User: Which surface does this nanobody cover on its target, a fungal rhodanese domain-containing protein?

Target: MSSITIANLPRISRDALSALILSASTPSKLAIIDVRDSDHVGGHIVSSTWVPSSTLDVRIPELVRTLKDKEKVVFHCALSQQRGPSAALKYARERERMLGSEESHKQEVFVLEGGFVQWQEMYGKDVRLTEAYVEDIWREY

Starting nanobody: DVQLVESGGGLVQPGGSLRLSCAASESISGIIILAWYRQGPGEQRELVAVIIGRGYTNYADSVKGRFTISRDNAKNMVYLLMSNLRPEDTAVYYCNRGDAGPWGQGTQVTVSS

Predicted starting complex, target first:
Amino acid sequence: MSSITIANLPRISRDALSALILSASTPSKLAIIDVRDSDHVGGHIVSSTWVPSSTLDVRIPELVRTLKDKEKVVFHCALSQQRGPSAALKYARERERMLGSEESHKQEVFVLEGGFVQWQEMYGKDVRLTEAYVEDIWREY
Amino acid sequence: DVQLVESGGGLVQPGGSLRLSCAASESISGIIILAWYRQGPGEQRELVAVIIGRGYTNYADSVKGRFTISRDNAKNMVYLLMSNLRPEDTAVYYCNRGDAGPWGQGTQVTVSS
């Protein structure tokens, strides 16, 4: 029985995540999983892996295996209100099921607060933090 | 805080067209992402069309070339123009702020063979 819920999933701020990315000490121990679908446009966080939410259920077991040794895994979507938290929850539950409680606790699983929308407002133009940014699509109508 | 109410669904023959409407309870001019989703029987909700910012649009592969999303900030409306409809497009269609907040009741589109 899993005790992890949407409400108690850890969240990480854009500022805290940017600091982790810019840190030289543990860049290989961080994974960022972008679960946007056809709204995966206008840029993405540097080194993030795109896993469309539509494919997630089939790909979760592979993600648990390939991310096994990561210290921190961060999930996000556009706003991190539904797809991002759901993805993080499914991943965390499957990781515990596949690896057991002791091993699963060695990894912190986060949701990026505000998603890519809030990320690009602050860090879209910073090439150390954002790739393929297209500022024009984000301008308010 | 923004409520979105879908309408315009109905029964249509294959190859037909339909325009869905989404009425917002407040101004949408400051909303950066607006989207249409659909959910068929026993399926997960699928994002089918998105409009971002000043008018950048993108679509799911399954509807590309057949569906057009638009927004009218003056009228607080979002639209989905569906053409060349197929039985596979049968679903309840929902309008939302990029997968955020509460979902409306949706509007049923049925494409009968």

Advisor: It covers the target's loop residues S38, D39 and V41, the stretch from L79 to R83, helical V117, and the tail from I137 to Y141. Numbering runs sequentially along each chain, without an antibody scheme. All structures and binding effects here are computed, and would need experiments to confirm them.

User: The binder's N58, in CDR2, hydrogen-bonds to the backbone of target S38. How does N58D compare with the starting design?

Advisor: It probably underperforms by a wide margin, and no reliable pose emerges. Aspartate cannot donate a hydrogen bond as asparagine does, and its charge may be unwelcome near the target's D39. The starting sequence remains the working design.

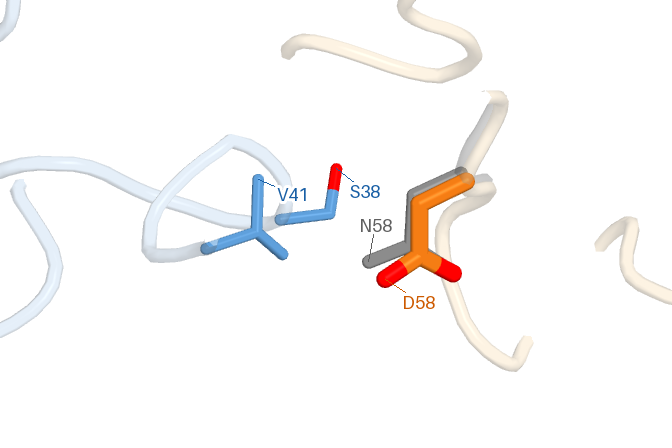
N58D near target S38 and V41, with the old side chain gray, the new one orange and target residues blue. The close-ups each come from a single predicted structure, whose polar contacts are dashed; the text goes by what most predictions agree on, which may be fewer bonds.

User: S29, in CDR1, only grazes target Y141. Does S29Y raise binding?

Advisor: It doesn't; predicted binding is flat. The tyrosine packs against Y141 while the binder's framework N73 loses its contact there, so one contact may simply replace another. The serine stays.

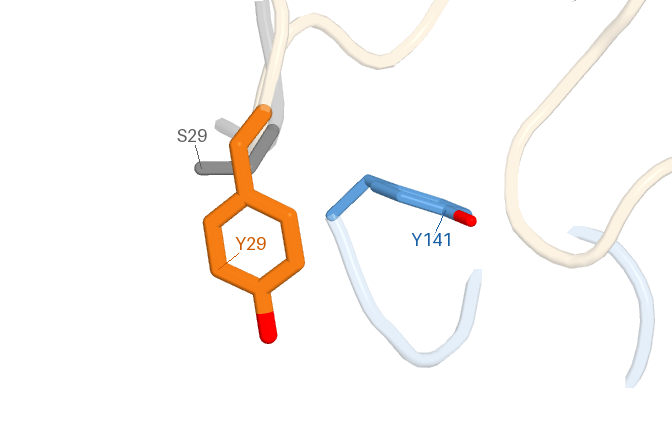
S29Y beside target Y141.

User: V50, in CDR2, rests against target D39. What does V50T do to binding?

Advisor: It is predicted to weaken binding, and the pose becomes uncertain. Threonine keeps valine's shape but trades a methyl for a hydroxyl, which suggests that this spot needs nonpolar packing despite the charged neighbor.

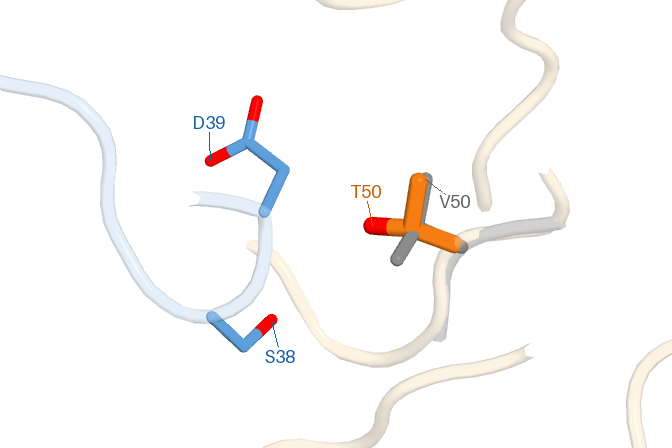
V50T with target S38 and D39.

User: D99, in CDR3, packs against target Q82 and R83, hydrogen-bonds to the R83 backbone and forms a salt bridge with that arginine. What does D99T do to the interaction?

Advisor: It loosens the modelled interaction greatly, leaving no dependable placement. Neutral threonine cannot form the salt bridge, which is probably an anchor.

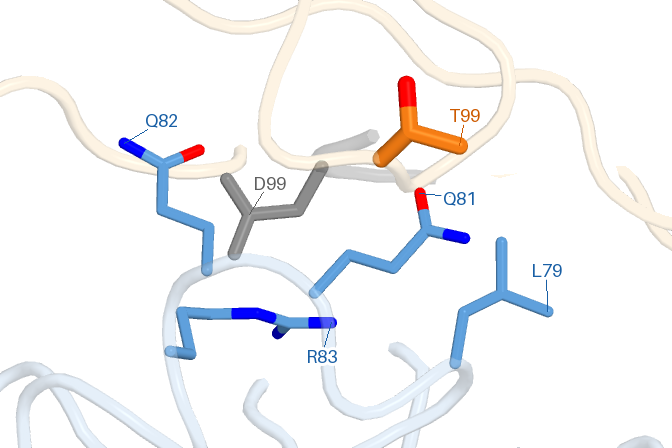
D99T among target L79, Q81, Q82 and R83.

User: G98, also in CDR3, just brushes target L79. Will the target be bound less tightly after G98W?

Advisor: Yes, far less tightly in the prediction, with no convincing complex. The largest side chain likely finds too little room here, and could dislodge the neighboring D99.

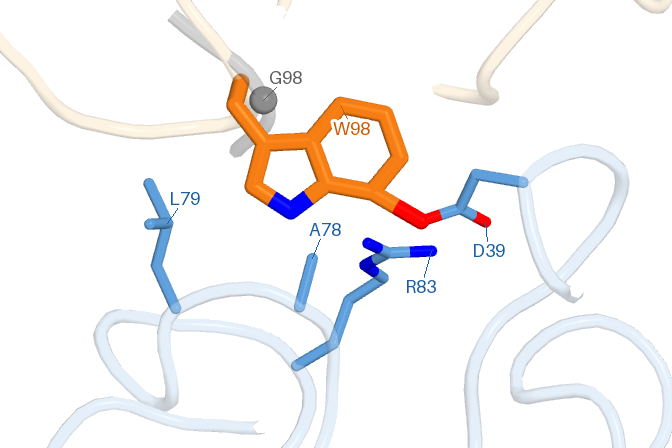
G98W with target D39, A78, L79 and R83.

User: I32, in CDR1, lies against target W138 and E140. Is the I32Y variant a stronger or weaker binder than the working design?

Advisor: Weaker, by prediction. The tyrosine reaches target V117, E121, W138 and Y141 and hydrogen-bonds to E121, while the binder's G30 gains a backbone hydrogen bond with Y141. These added contacts don't explain the decline, though fitting the ring may strain the loop.

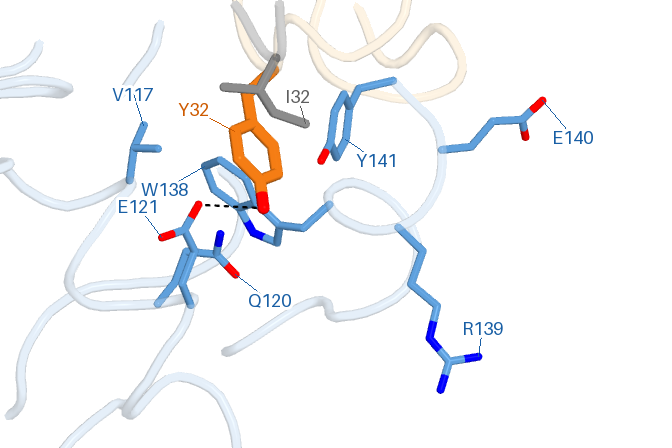
I32Y amid target V117, E121 and the tail from W138 to Y141.

User: Back at G98, with its faint touch on target L79, how does G98F compare with the working design?

Advisor: It probably falls far short, and its position on the target is unresolved. As with tryptophan, an aromatic ring seems too bulky for the space.

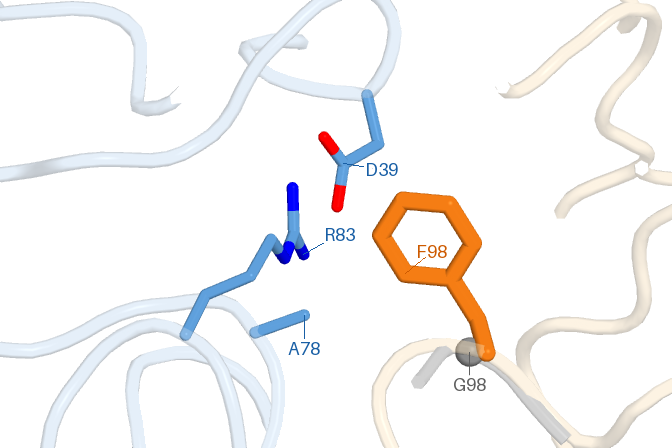
G98F with target D39, A78 and R83.

User: Does S29G, removing the side chain that skims target Y141, raise binding?

Advisor: It doesn't; computed binding is about level. Glycine makes no lasting contact with the target. Since enlarging and removing this side chain both matter little, it seems peripheral, and the mutation is not kept.

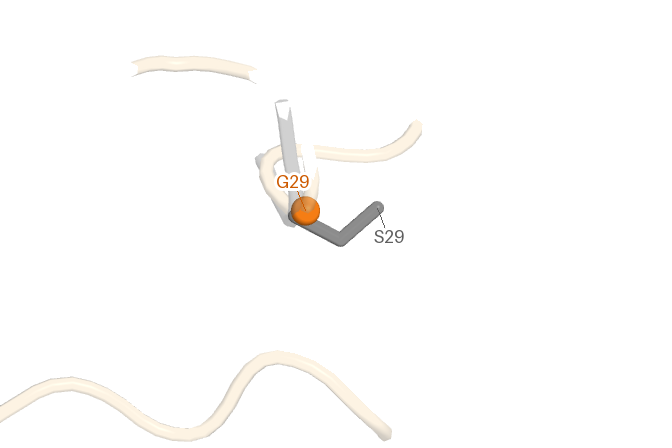
S29G, with no target residue close enough to draw.

User: What does D99Q do to binding, replacing the aspartate that pairs with target R83?

Advisor: It weakens predicted binding sharply, and no trustworthy pose is found. Glutamine can hydrogen-bond, but it is longer and uncharged. Together with threonine, this suggests that polarity alone cannot replace the carboxylate.

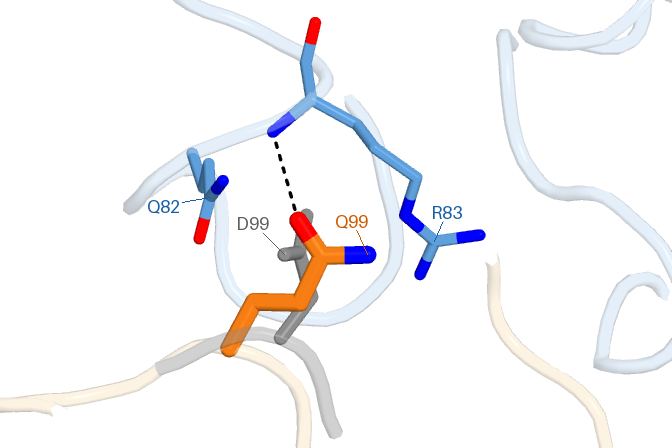
D99Q beside target Q82 and R83.

User: I33, in CDR1, packs against target V117. What does I33F do to the interaction?

Advisor: It is expected to loosen it severely, with no settled binding arrangement. Phenylalanine is hydrophobic too, so the likely problem is shape: a broad, rigid ring where a compact, branched side chain fits.

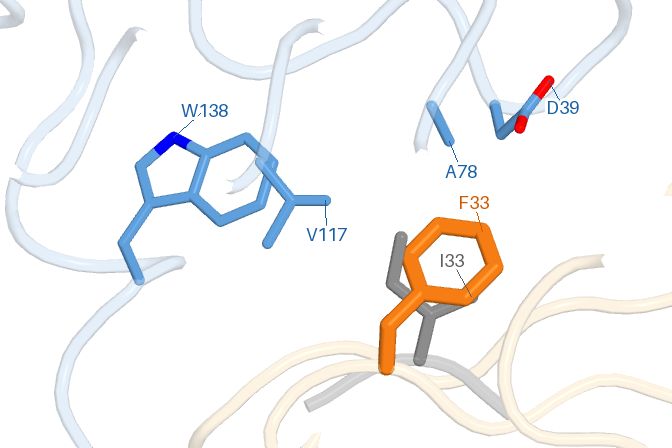
I33F with target D39, A78, V117 and W138.

User: R97, in CDR3, makes only glancing contact with target L79. Will the target be bound less tightly after R97I?

Advisor: No, more tightly, according to the prediction. Isoleucine also hardly meets L79. Elsewhere, the binder's R54 gains a hydrogen bond to the backbone of target Y141, while I33 loses its packing on V117 and N73 on Y141. The local contacts don't explain the gain; perhaps a β-branched, uncharged residue steadies the base of CDR3. R97I joins the working design.

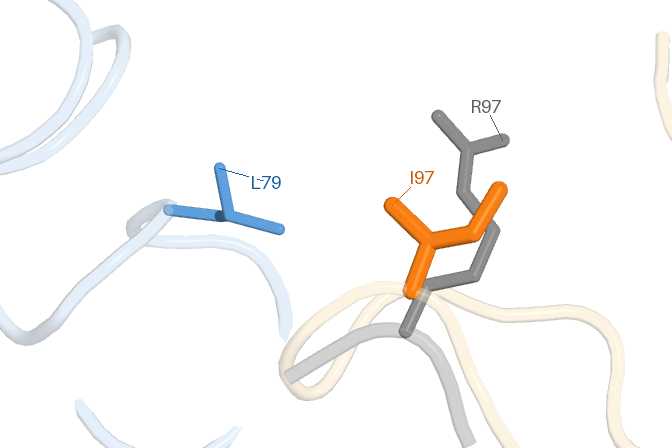
R97I near target L79.

User: D99 retains its salt bridge with target R83 and now also has a backbone hydrogen bond to Q82. Is the D99R variant stronger or weaker than the working design?

Advisor: Much weaker, as modelled, and without a credible pose. Arginine removes the salt bridge and brings positive charge toward R83. Every replacement tried here loses the negative charge, the likely common cause.

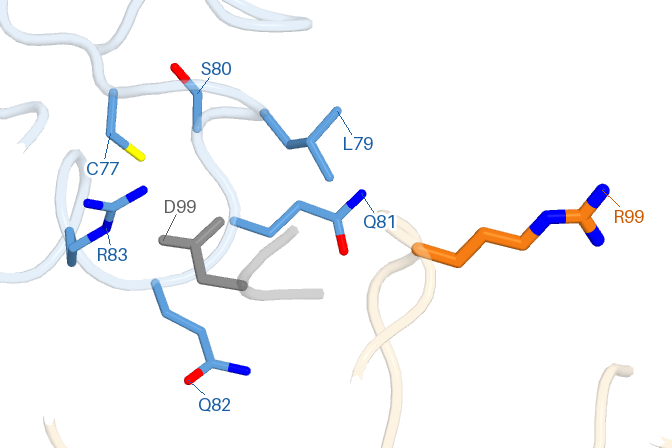
D99R laid onto the working design's pose, with target C77 and L79 through R83.

User: With R97I in place, S29 has no consistent target contact. How does S29Y compare on this background?

Advisor: It probably matches the working design. The tyrosine finds no steady partner either. The binder's I32 loses contact with target E140, and R54 its hydrogen bond to the Y141 backbone, apparently at little cost. The serine is retained.

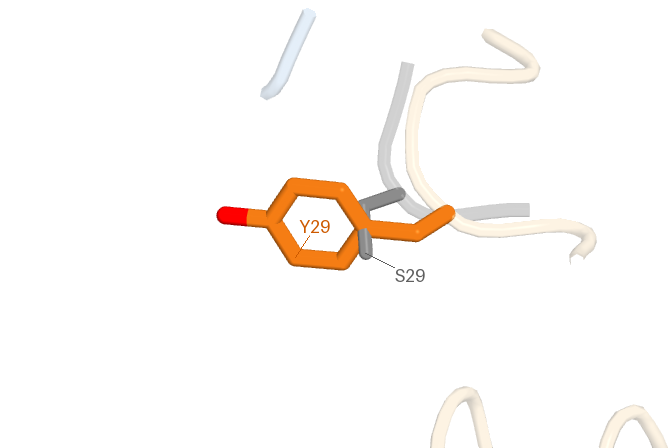
S29Y, with no target residue within drawing range.

User: R54, in CDR2, forms a salt bridge with target D136, packs against Y141 and hydrogen-bonds to its backbone. It also pairs backbone to backbone with R139, whose positive charge is close by. Does R54W raise binding?

Advisor: It doesn't; predicted binding hardly moves. Tryptophan keeps the backbone pairing and packs against R139 and Y141. New packing and relief from repulsion may offset the lost salt bridge and hydrogen bond. The working design keeps arginine.

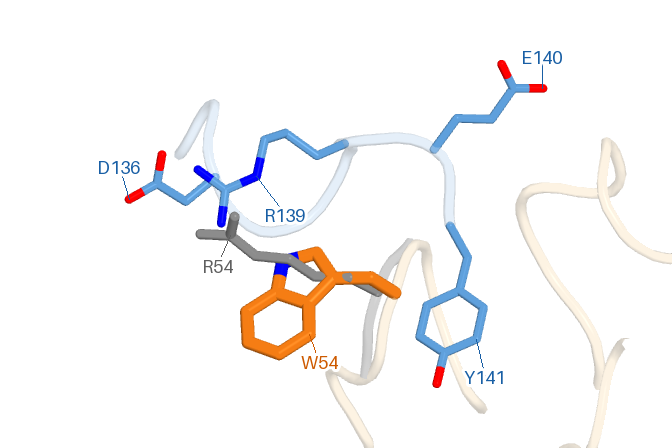
R54W with target D136, R139, E140 and Y141.

User: G98 still sits at the fringe of target L79. What does G98V do to binding?

Advisor: It strengthens binding in the prediction. Valine packs against L79, and the binder's I33 gains contact with target W138. D99 now meets target C77 and nears the like-charged D39, giving up its Q82 packing and its hydrogen bond to the R83 backbone. Framework L47 also leaves D39.

A small hydrophobic side chain plausibly fills a gap that rings overfill, although those were tried before R97I. G98V is carried forward.

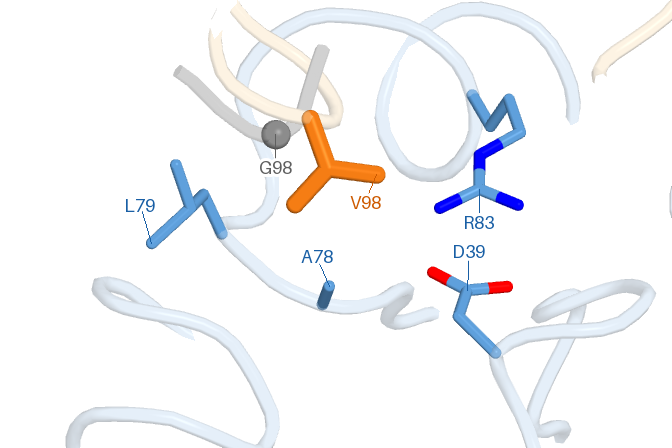
G98V with target D39, A78, L79 and R83.

User: I33 now leans on target W138. What does I33L do to the interaction?

Advisor: It loosens the computed interaction. Leucine loses the W138 packing and only grazes target A78 and V117. The two side chains are the same size, so the position of the branch probably matters.

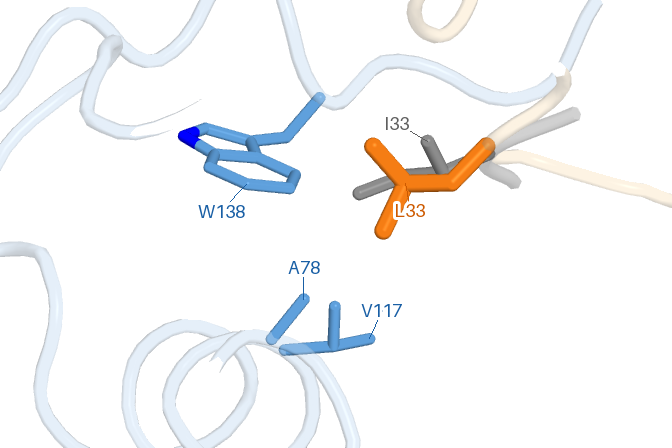
I33L with target A78, V117 and W138.

User: Will the target be bound less tightly after I33R, which replaces that same contact with W138?

Advisor: Yes, much less tightly by prediction, and the complex is poorly defined. A long, charged side chain likely suits this hydrophobic patch badly. With the phenylalanine and leucine results, this points to a need for both isoleucine's shape and its nonpolar character.

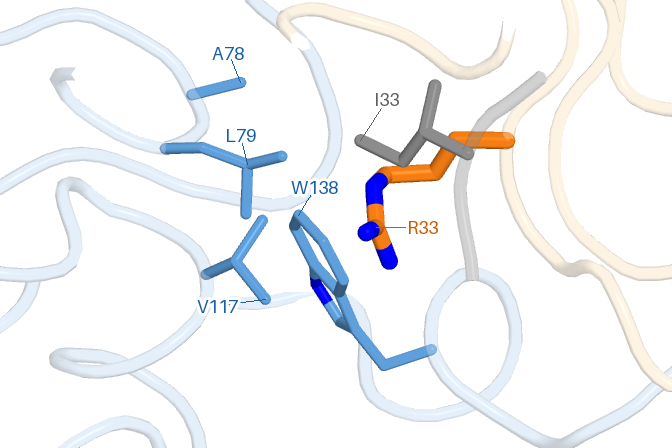
I33R among target A78, L79, V117 and W138.

User: I52, in CDR2, nestles against target I137 and W138. Is the I52R variant stronger or weaker than the working design?

Advisor: Far weaker, the prediction indicates, with no clear docking position. Arginine probably disrupts the close nonpolar fit and partly buries a charge.

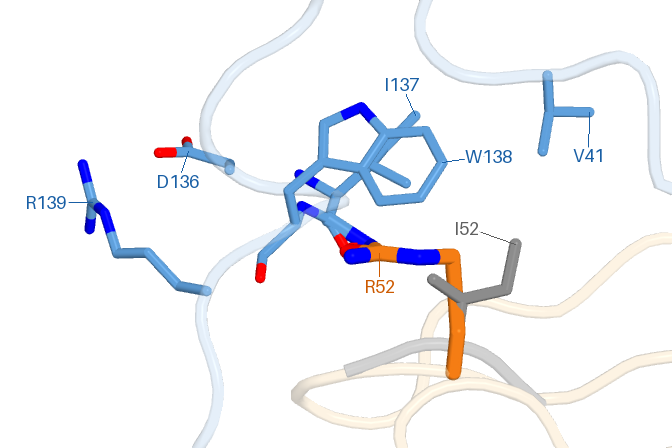
I52R with target V41 and D136 through R139.

User: Which design comes out best across these steps?

Advisor: The one carrying R97I+G98V. It is predicted to bind far better than the start, with moderate confidence in its modelled interface.

Its sequence: DVQLVESGGGLVQPGGSLRLSCAASESISGIIILAWYRQGPGEQRELVAVIIGRGYTNYADSVKGRFTISRDNAKNMVYLLMSNLRPEDTAVYYCNIVDAGPWGQGTQVTVSS

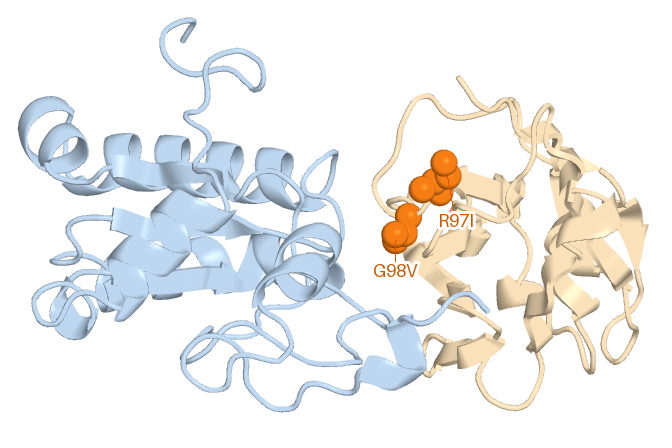
The whole final complex, target pale blue and binder pale orange, with the side chains of R97I+G98V as orange spheres.

User: What does this target want from a binder?

Advisor: The predictions favor compact hydrophobic packing with a few precise polar contacts. The binder's I32, I33 and I52 gather around target W138, with I32 also reaching V117 and I52 reaching I137. V50 lies against target D39, and N58 hydrogen-bonds to the S38 backbone. Y56 covers target V41 and I137, though no step tests it.

In CDR3, they favor isoleucine at 97, valine at 98 against target L79, and aspartate at 99, which pairs with R83 and, in the final model, hydrogen-bonds to the backbone of A78 and L79. Binder position 29 looks tolerant, and 54 accepts arginine or tryptophan while its backbone pairs with target R139.

They argue against aromatic rings at binder positions 32, 33 and 98, leucine at 33, arginine at 33 or 52, threonine at 50, aspartate at 58, and any loss of the negative charge at 99.